The site on this DinB-like domain-containing protein asks a binder to reconcile two kinds of chemistry. One stretch mixes acidic side chains with methionine and proline, while a neighbouring, glycine-rich stretch offers backbone groups and hydrophobic side chains. Any partner must cover nonpolar surface without leaving polar groups buried and unpaired. The binder here is a nanobody of 113 residues, numbered sequentially rather than by an antibody convention.

Target sequence: MESNELIIDGLGRVNQLLHRVLKDLPFEMLNEMPSKDTNSISWLLWHLTRVQDHHLSDLEGVPQLWVSSNFYAQFEMDPNGDETGNGHTIEQVKAFNVKDSMLLTRYNDAVFARAKRYLPQLTCKDFNRVLDEPQYDPMPTVGVRLVSVLSDNTQHVGQALFVRGMLQGFGWRV

Starting nanobody: QVQLQESGGGLVQPGGSLRLSCAASGTIISLKAMGWYRQAPGKERELVASIFAVGNTKYAESVEGRFTISRDNVKNTLYLQMNSLKPEDTAMYYCRDYNSDSWGQGTQVTVSS

Predicted complex (target, then binder):
């Protein structure tokens, strides 16, 4: 299994878990924070998808689907491509509201579909290319960036599954 | 299956109080995530209050500060304490178990002088 295939398999598992956490989810749980200091299912799934869209679009050199496919408008949000939710305050999380869980599945499906078209084009040499990000020491390679996206996505989808268990209770878990 | 039965409705004057109960029976596997809904004549059913498994609660803006949702896990009963009742609170009140998506038959609350 090549390095690009490993990343695709990992992101596919994130996509499957995103669908799983949203399957038969009561609407009353979608935007609910289980405590005043926690993230919601909707915010977590939006955030992880924004991270994938942002970084993979940057690596490929194309516009983010957030803008080019008008997902920002469907979410009733700003088209700002730098907004991924990173650094959001609790008030920003509390204000985050998705009216239809299908928006989350459609957005992640679109971003993952583009990843499945792009990542197979990457060679071992491409994975070793150093990114021009001088704020880091050492500067990351493409491969390091892709692992960072996979790690972020896996952590946040895992958190979304945990939040559903907190809200719904026994009988809903992995 | 879970079977839900509401009680405690009735006629009350404005400013009065009522306590609704929702008793669960049958195969009870989850009374942890539940809610109260209401439907006034000619209107759509609306959420009034929710309680979730970890005990957090959420209220419709129109009832916040006046209504309190709670549950008794020993009695398998959901409650809605309704204080400072207003004529606009007049509706059929339903409980719902979110995990099974089961509804009760409803109990009528009428707030009138």
């Amino acid at each position: 299994m090549e390095s690009n295939e490993l990343i695709i398999d990992g992101l596919g598992r994130v996509n499957q878990l995103l669908h799983r956490v949203l399957k038969d989810l009561p609407f009353e749980m979608l935007n609910e924070m289980p405590s005043k200091d926690t993230n919601s299912i909707s915010w977590l799934l939006w955030h992880l998808t924004r991270v994938q869209d942002h970084h993979l679009s940057d690596l490929e050199g194309v516009p983010q689907l957030w803008v080019s496919s008008n997902f920002y408008a469907q979410f009733e949000m700003d088209p700002n491509g730098d907004e991924t939710g990173n650094g959001h305050t609790i008030e920003q999380v509390k204000a985050f509201n998705v009216k239809d869980s299908m928006l989350l599945t459609r957005y992640n499906d679109a971003v993952f579909a583009r990843a499945k078209r792009y990542l197979p084009q990457l060679t071992c040499k491409d994975f070793n290319r150093v990114l021009d990000e001088p704020q880091y020491d050492p500067m990351p390679t493409v491969g390091v960036r892709l692992v960072s996206v996979l790690s972020d996505n896996t952590q946040h989808v895992g958190q979304a599954l945990f939040v559903r268990g907190m809200l719904q209770g026994f009988g809903w878990r992995v | 299956q879970v079977q839900l039965q509401e009680s405690g409705g009735g006629l009350v004057q404005p400013g009065g109080s009522l306590r609704l109960s929702c008793a669960a029976s049958g195969t009870i596997i989850s009374l942890k995530a539940m809610g109260w809904y209401r439907q006034a004549p000619g209107k759509e059913r609306e959420l009034v209050a929710s309680i979730f498994a970890v005990g957090n609660t959420k209220y419709a803006e129109s009832v916040e500060g006046r209504f309190t949702i709670s549950r008794d896990n020993v009695k398998n009963t959901l409650y809605l304490q309704m204080n400072s009742l207003k004529p606009e609170d007049t509706a059929m009140y339903y409980c719902r178990d979110y995990n099974s998506d089961s509804w009760g038959q409803g109990t009528q609350v009428t707030v009138s002088s």

All structures and effects are computed, and each verdict rests on a score for the modelled interface rather than on an experiment.

Initially, the nanobody's CDR2 lays Phe52 against target Glu28, Met29, Glu32 and Leu167, while Ala53 and Val54 pair their backbones with target Leu167 and Met166. In CDR3, Arg96 forms a salt bridge with target Glu28, Tyr98 packs beside it, and Asn99 hydrogen-bonds to target Gln168. Each variant is compared with the reference, the best design so far, beginning with this one.

S30Y, in CDR1, is computed to be neutral. Serine grazes target Gln168 and tyrosine merely grazes Phe170, so the position seems too peripheral for a ring to help.

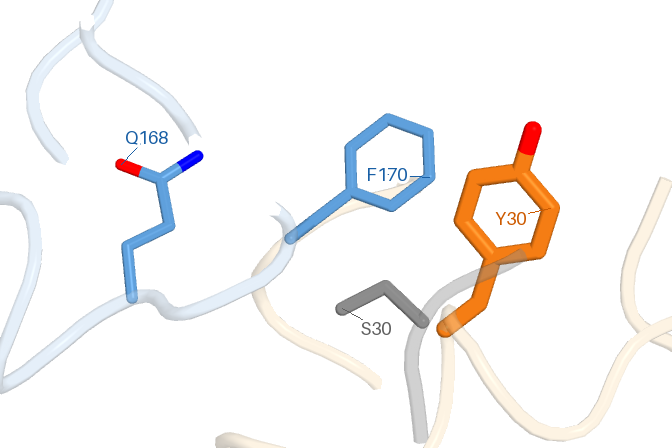
S30Y near target Gln168 and Phe170, with the old side chain gray, the new one orange and target residues blue. Here and below, any dashes link polar atoms that lie close in one sampled model; the description keeps to bonds found in a majority of the models.

F52V+R96E is predicted to bind far worse, and no reliable pose emerges. Valine has less surface than Phe52 to offer target Met29 and Leu167, while glutamate brings a like charge to Arg96's former partner, Glu28. Either mutation could be responsible.

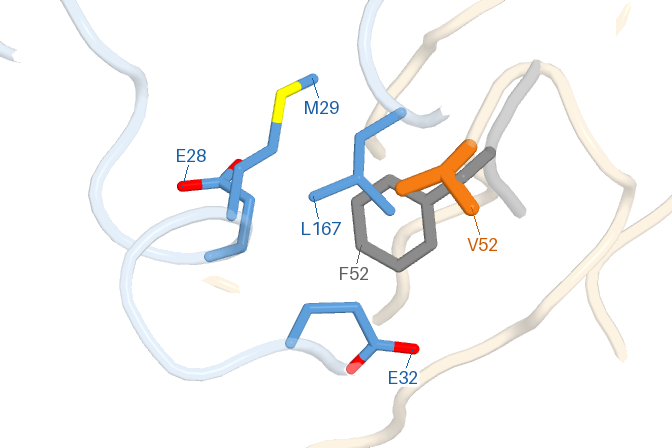
F52V with target Glu28, Met29, Glu32 and Leu167.

K32L is inferior by the score. This CDR1 lysine only brushes target Gln168 and Phe170, and leucine brushes Gln168 alone. Such faint contacts do not explain the decline.

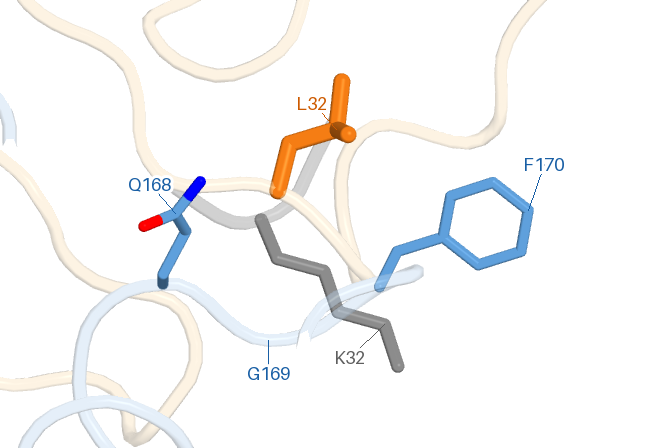
K32L beside target Gln168, Gly169 and Phe170.

K32T+R96Y is computed to be favorable and becomes the reference. Thr32 hardly reaches target Gln168 and Gly169, and Tyr96 gives up the salt bridge without finding a stable partner. The gains lie elsewhere: binder Leu31 and Ala33 form backbone hydrogen bonds with target Phe170 and Gln168, respectively, and Asn56 bonds to the backbone of target Pro34. The loops may settle more closely against the target, although neither mutation can be credited alone.

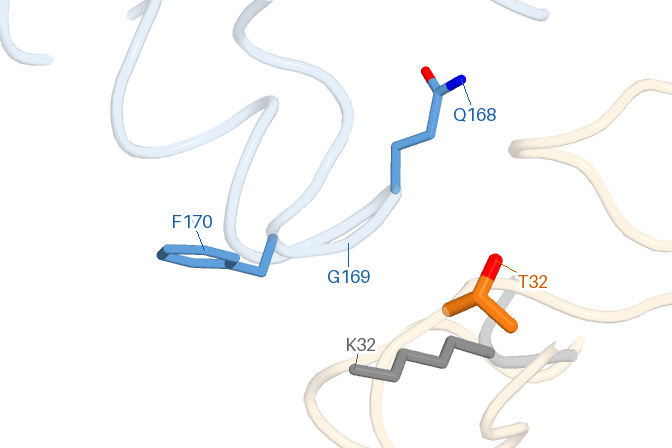
K32T beside target Gln168, Gly169 and Phe170.

L31N+A33V proves strongly unfavorable in the calculation, which yields no trustworthy complex. Both CDR1 positions had supplied backbone bonds, and Ala33 also packed against target Gln168. Branched valine may crowd that close approach, but the asparagine could also contribute.

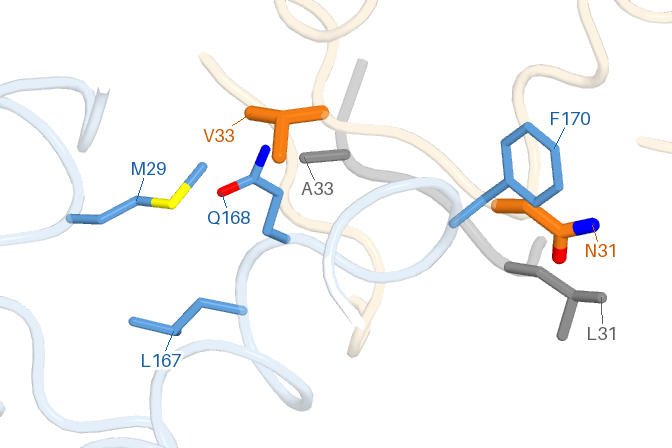
L31N+A33V with target Met29, Leu167, Gln168 and Phe170.

N56E is predicted to bind worse. The CDR2 asparagine hydrogen-bonds to target Glu32 and to the backbone of Met33 and Pro34, whereas glutamate only skims the Met33 to Ser35 loop. Binder Lys58 also loses its salt bridge to Glu32, and Tyr98 its bond to Glu28. Replacing an amide that can donate hydrogen bonds with a carboxylate probably suits this acidic region poorly.

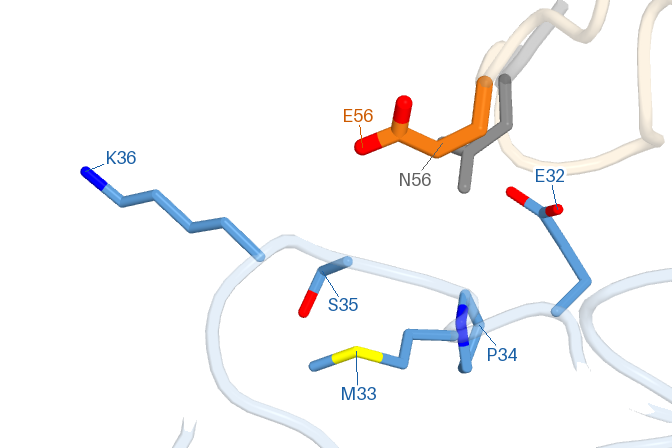
N56E against the target loop from Glu32 to Lys36.

F52W+Y98N is far inferior by the score, and its pose is unresolved. The pair enlarges the ring at position 52 and removes the Tyr98 ring, which covered target Pro26, Glu28 and Met29 and hydrogen-bonded to Glu28. Both aromatic contacts with Met29 are thus altered together.

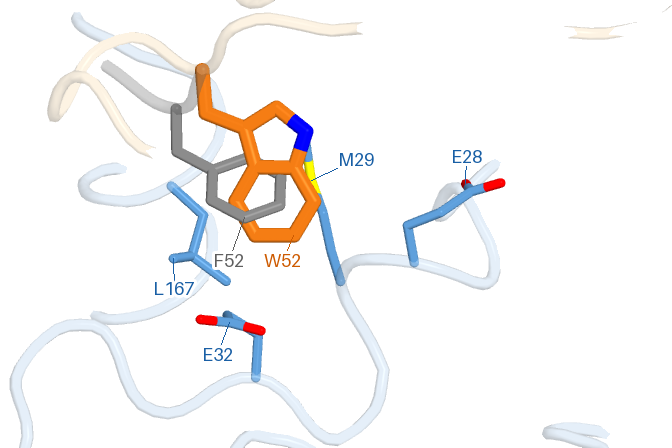
F52W with target Glu28, Met29, Glu32 and Leu167.

T32H leaves the score essentially unchanged, and threonine stays. Histidine packs on target Gly169, which threonine only grazed, but binder Asn56 loses its hydrogen bond to Glu32 and Asn99 its bonds to Gln168. Gain and loss may cancel.

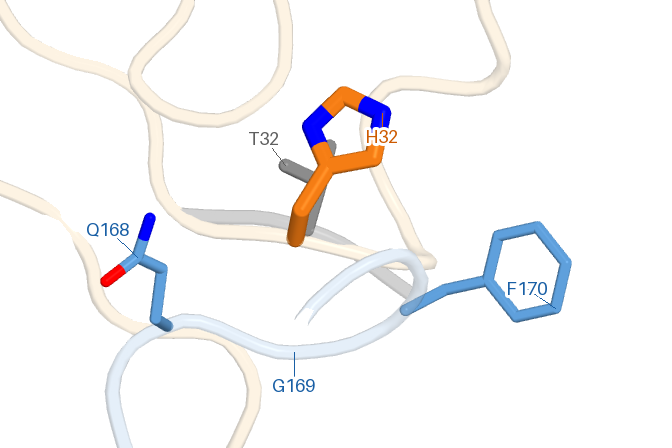
T32H near target Gln168, Gly169 and Phe170.

F52W alone is computed to be unfavorable. Tryptophan keeps phenylalanine's packing partners and adds a hydrogen bond to target Glu32, yet binder Asn56 loses its bonds to Glu32 and Met33, and Tyr98 its bond to Glu28. The larger ring appears to disturb its neighbours. The decline is milder than with F52W+Y98N, suggesting that Y98N added damage there.

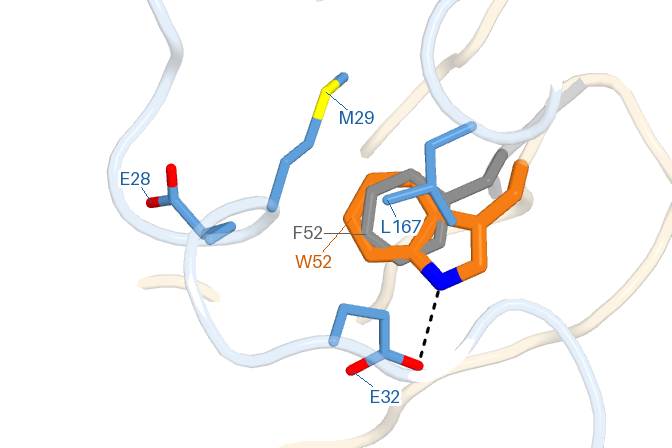
F52W among target Glu28, Met29, Glu32 and Leu167.

A33S is also predicted to bind worse. Serine preserves alanine's contacts with target Gln168 and adds a hydrogen bond to its backbone, but binder Asn99 loses its bond to the Gln168 side chain. Even a hydroxyl may be awkward in this snug position.

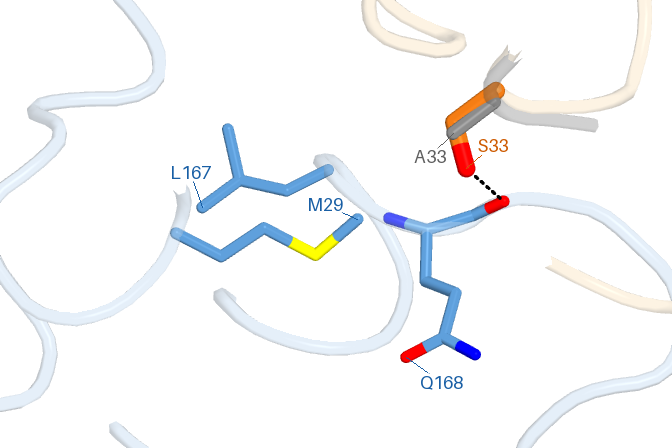
A33S with target Met29, Leu167 and Gln168.

A33R is computed to be highly unfavorable, with no dependable binding arrangement. Arginine places a long, charged chain where alanine's methyl group rested against target Gln168. Together with the serine result, this suggests little room for anything larger than alanine.

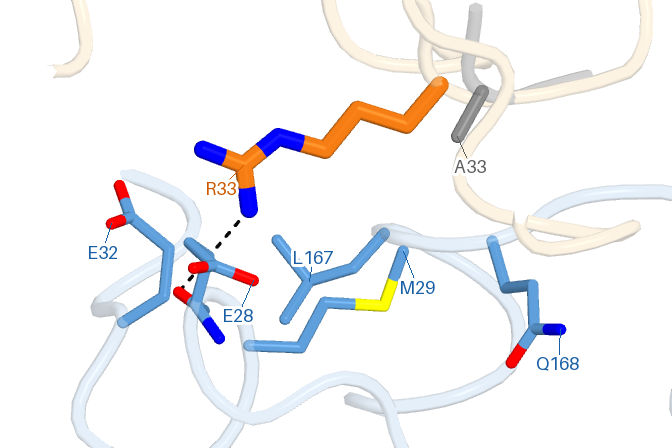
A33R with target Glu28, Met29, Glu32, Leu167 and Gln168.

For F52Y+N99F, predicted binding is far worse and the pose again uncertain. Tyrosine adds a hydroxyl to the ring lying against target Met29 and Leu167, while phenylalanine removes the amide that bonded to Gln168. A buried hydroxyl or an oversized ring could each be at fault.

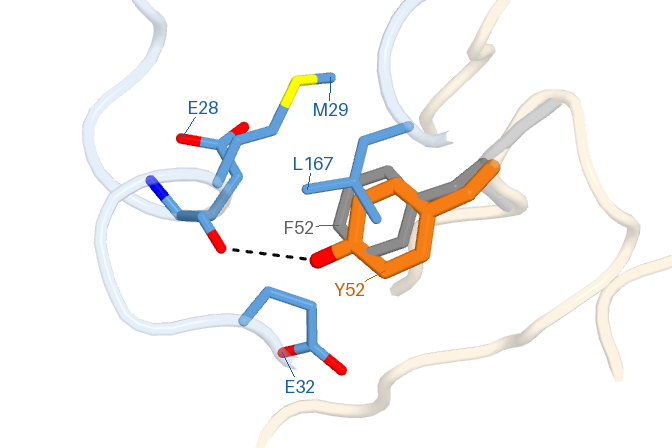
F52Y with target Glu28, Met29, Glu32 and Leu167.

L31Y is equivalent to the reference by the score and is not retained. Both residues meet target Phe170 through a backbone hydrogen bond, which plausibly explains why the side chain matters little here.

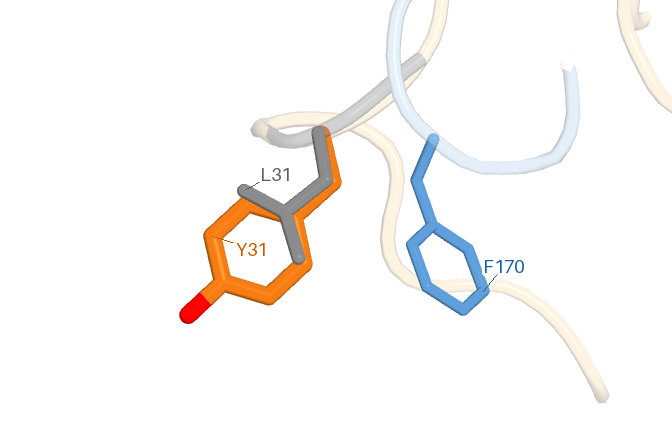
L31Y beside target Phe170.

N99L is superior by the score and is carried forward. The CDR3 residue trades hydrogen bonds with target Gln168 for packing against Gly169, Gly171 and Trp172. Binder Val54 gains contact with target Pro34 and the Tyr98 backbone bonds to Gln168, although Leu31 loses its bond to Phe170. Glycines leave the main chain accessible and tryptophan offers a broad nonpolar face, so leucine probably fits this patch better than an amide does.

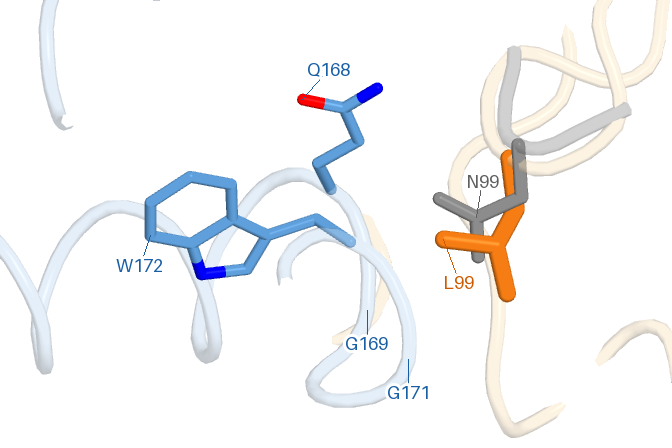
N99L with target Gln168, Gly169, Gly171 and Trp172.

L31N+Y98Q is predicted to bind much worse. Asn31 restores the backbone bond to target Phe170 and packs against it, but Gln98 keeps only Pro26 from tyrosine's partners, losing Glu28, Met29 and Gln168. Contacts from binder Ala33 to Gln168, Tyr37 to Glu28 and Val54 to Pro34 are also lost. The missing ring is the likelier cause, though it is not tested alone.

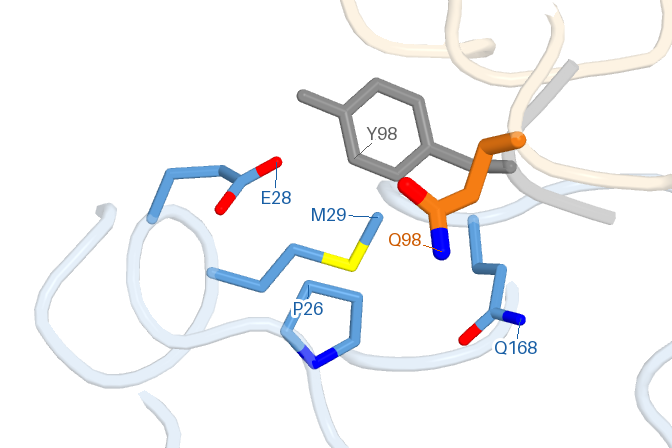
Y98Q with target Pro26, Glu28, Met29 and Gln168.

L31R+Y98W is likewise far inferior by the score. Arg31, like leucine, scarcely meets the target. Trp98 retains packing on target Pro26 and Met29 and the backbone bond to Gln168, but no longer engages Glu28. Binder Tyr37 and Lys58 lose their hydrogen bonds to Glu28, and Asn56 its bond to Glu32. Tyrosine's shape and hydroxyl may therefore matter beyond aromaticity, although an effect of arginine cannot be excluded.

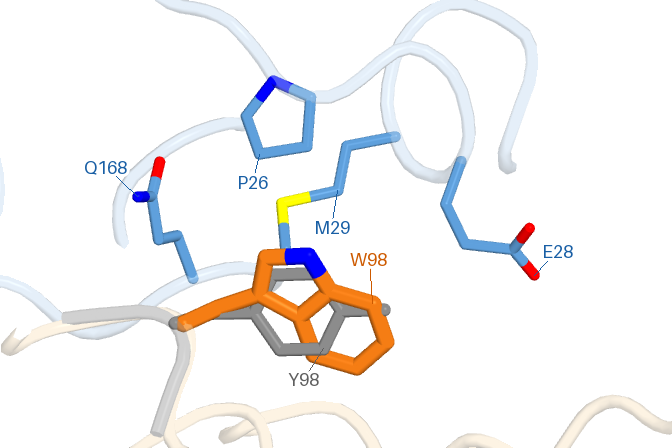
Y98W with target Pro26, Glu28, Met29 and Gln168.

K58Y, in CDR2, is computed to be favorable and is adopted. Lysine formed a salt bridge with target Glu32 and a hydrogen bond to the Glu28 backbone, whereas tyrosine packs against Glu28. An exposed ion pair often gains little over solvation by water, so covering the glutamate's aliphatic portion with a ring may be worth more.

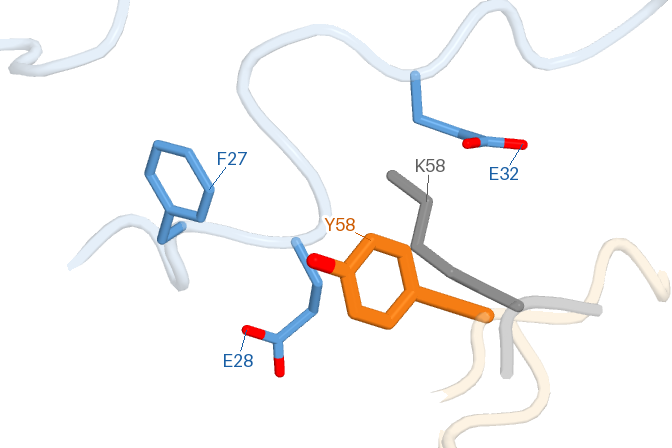
K58Y with target Phe27, Glu28 and Glu32.

The best design overall thus carries K32T+K58Y+R96Y+N99L. It is predicted to bind far better than the starting nanobody, and its interface is modelled with confidence.

Final nanobody: QVQLQESGGGLVQPGGSLRLSCAASGTIISLTAMGWYRQAPGKERELVASIFAVGNTYYAESVEGRFTISRDNVKNTLYLQMNSLKPEDTAMYYCYDYLSDSWGQGTQVTVSS

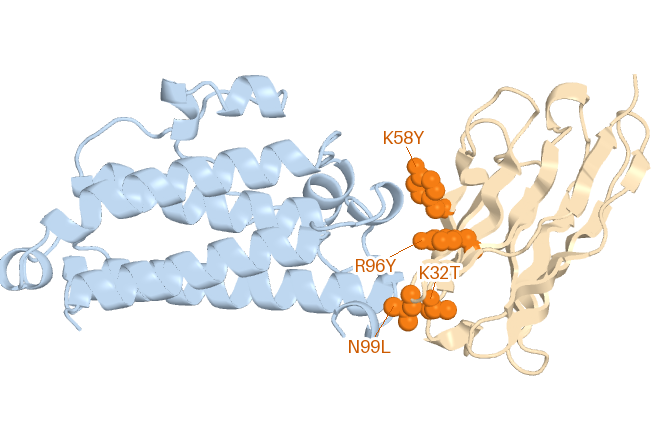
The final complex, with the target pale blue, the nanobody pale orange and the mutated side chains as orange spheres.

The predictions favor a binder that covers this site's acidic stretch with well-fitted rings: Phe52 against target Glu28, Met29, Glu32 and Leu167, Tyr98 across Pro26, Glu28 and Met29, and Tyr58, alongside framework Leu47, on Glu28. Salt bridges appear dispensable. The favored polar contacts come from the neutral Asn56 amide at target Glu32 to Pro34, the Tyr98 hydroxyl at Glu28, and backbone pairing of binder Ala33, Ala53 and Val54 with target Gln168, Leu167 and Met166. Position 33 is best kept as small as alanine, and position 99 suits an aliphatic leucine against target Gly169, Gly171 and Trp172. Thr32 and Tyr96 are supported only as a pair, while tyrosine at 30 or 31 adds nothing evident. The computed results argue against leucine at 32, enlarging 33, an acid at 56 and tryptophan at 52, and, from paired mutations only, against replacing Tyr98. A new hydrogen bond is not enough when it costs the neighbouring residues theirs.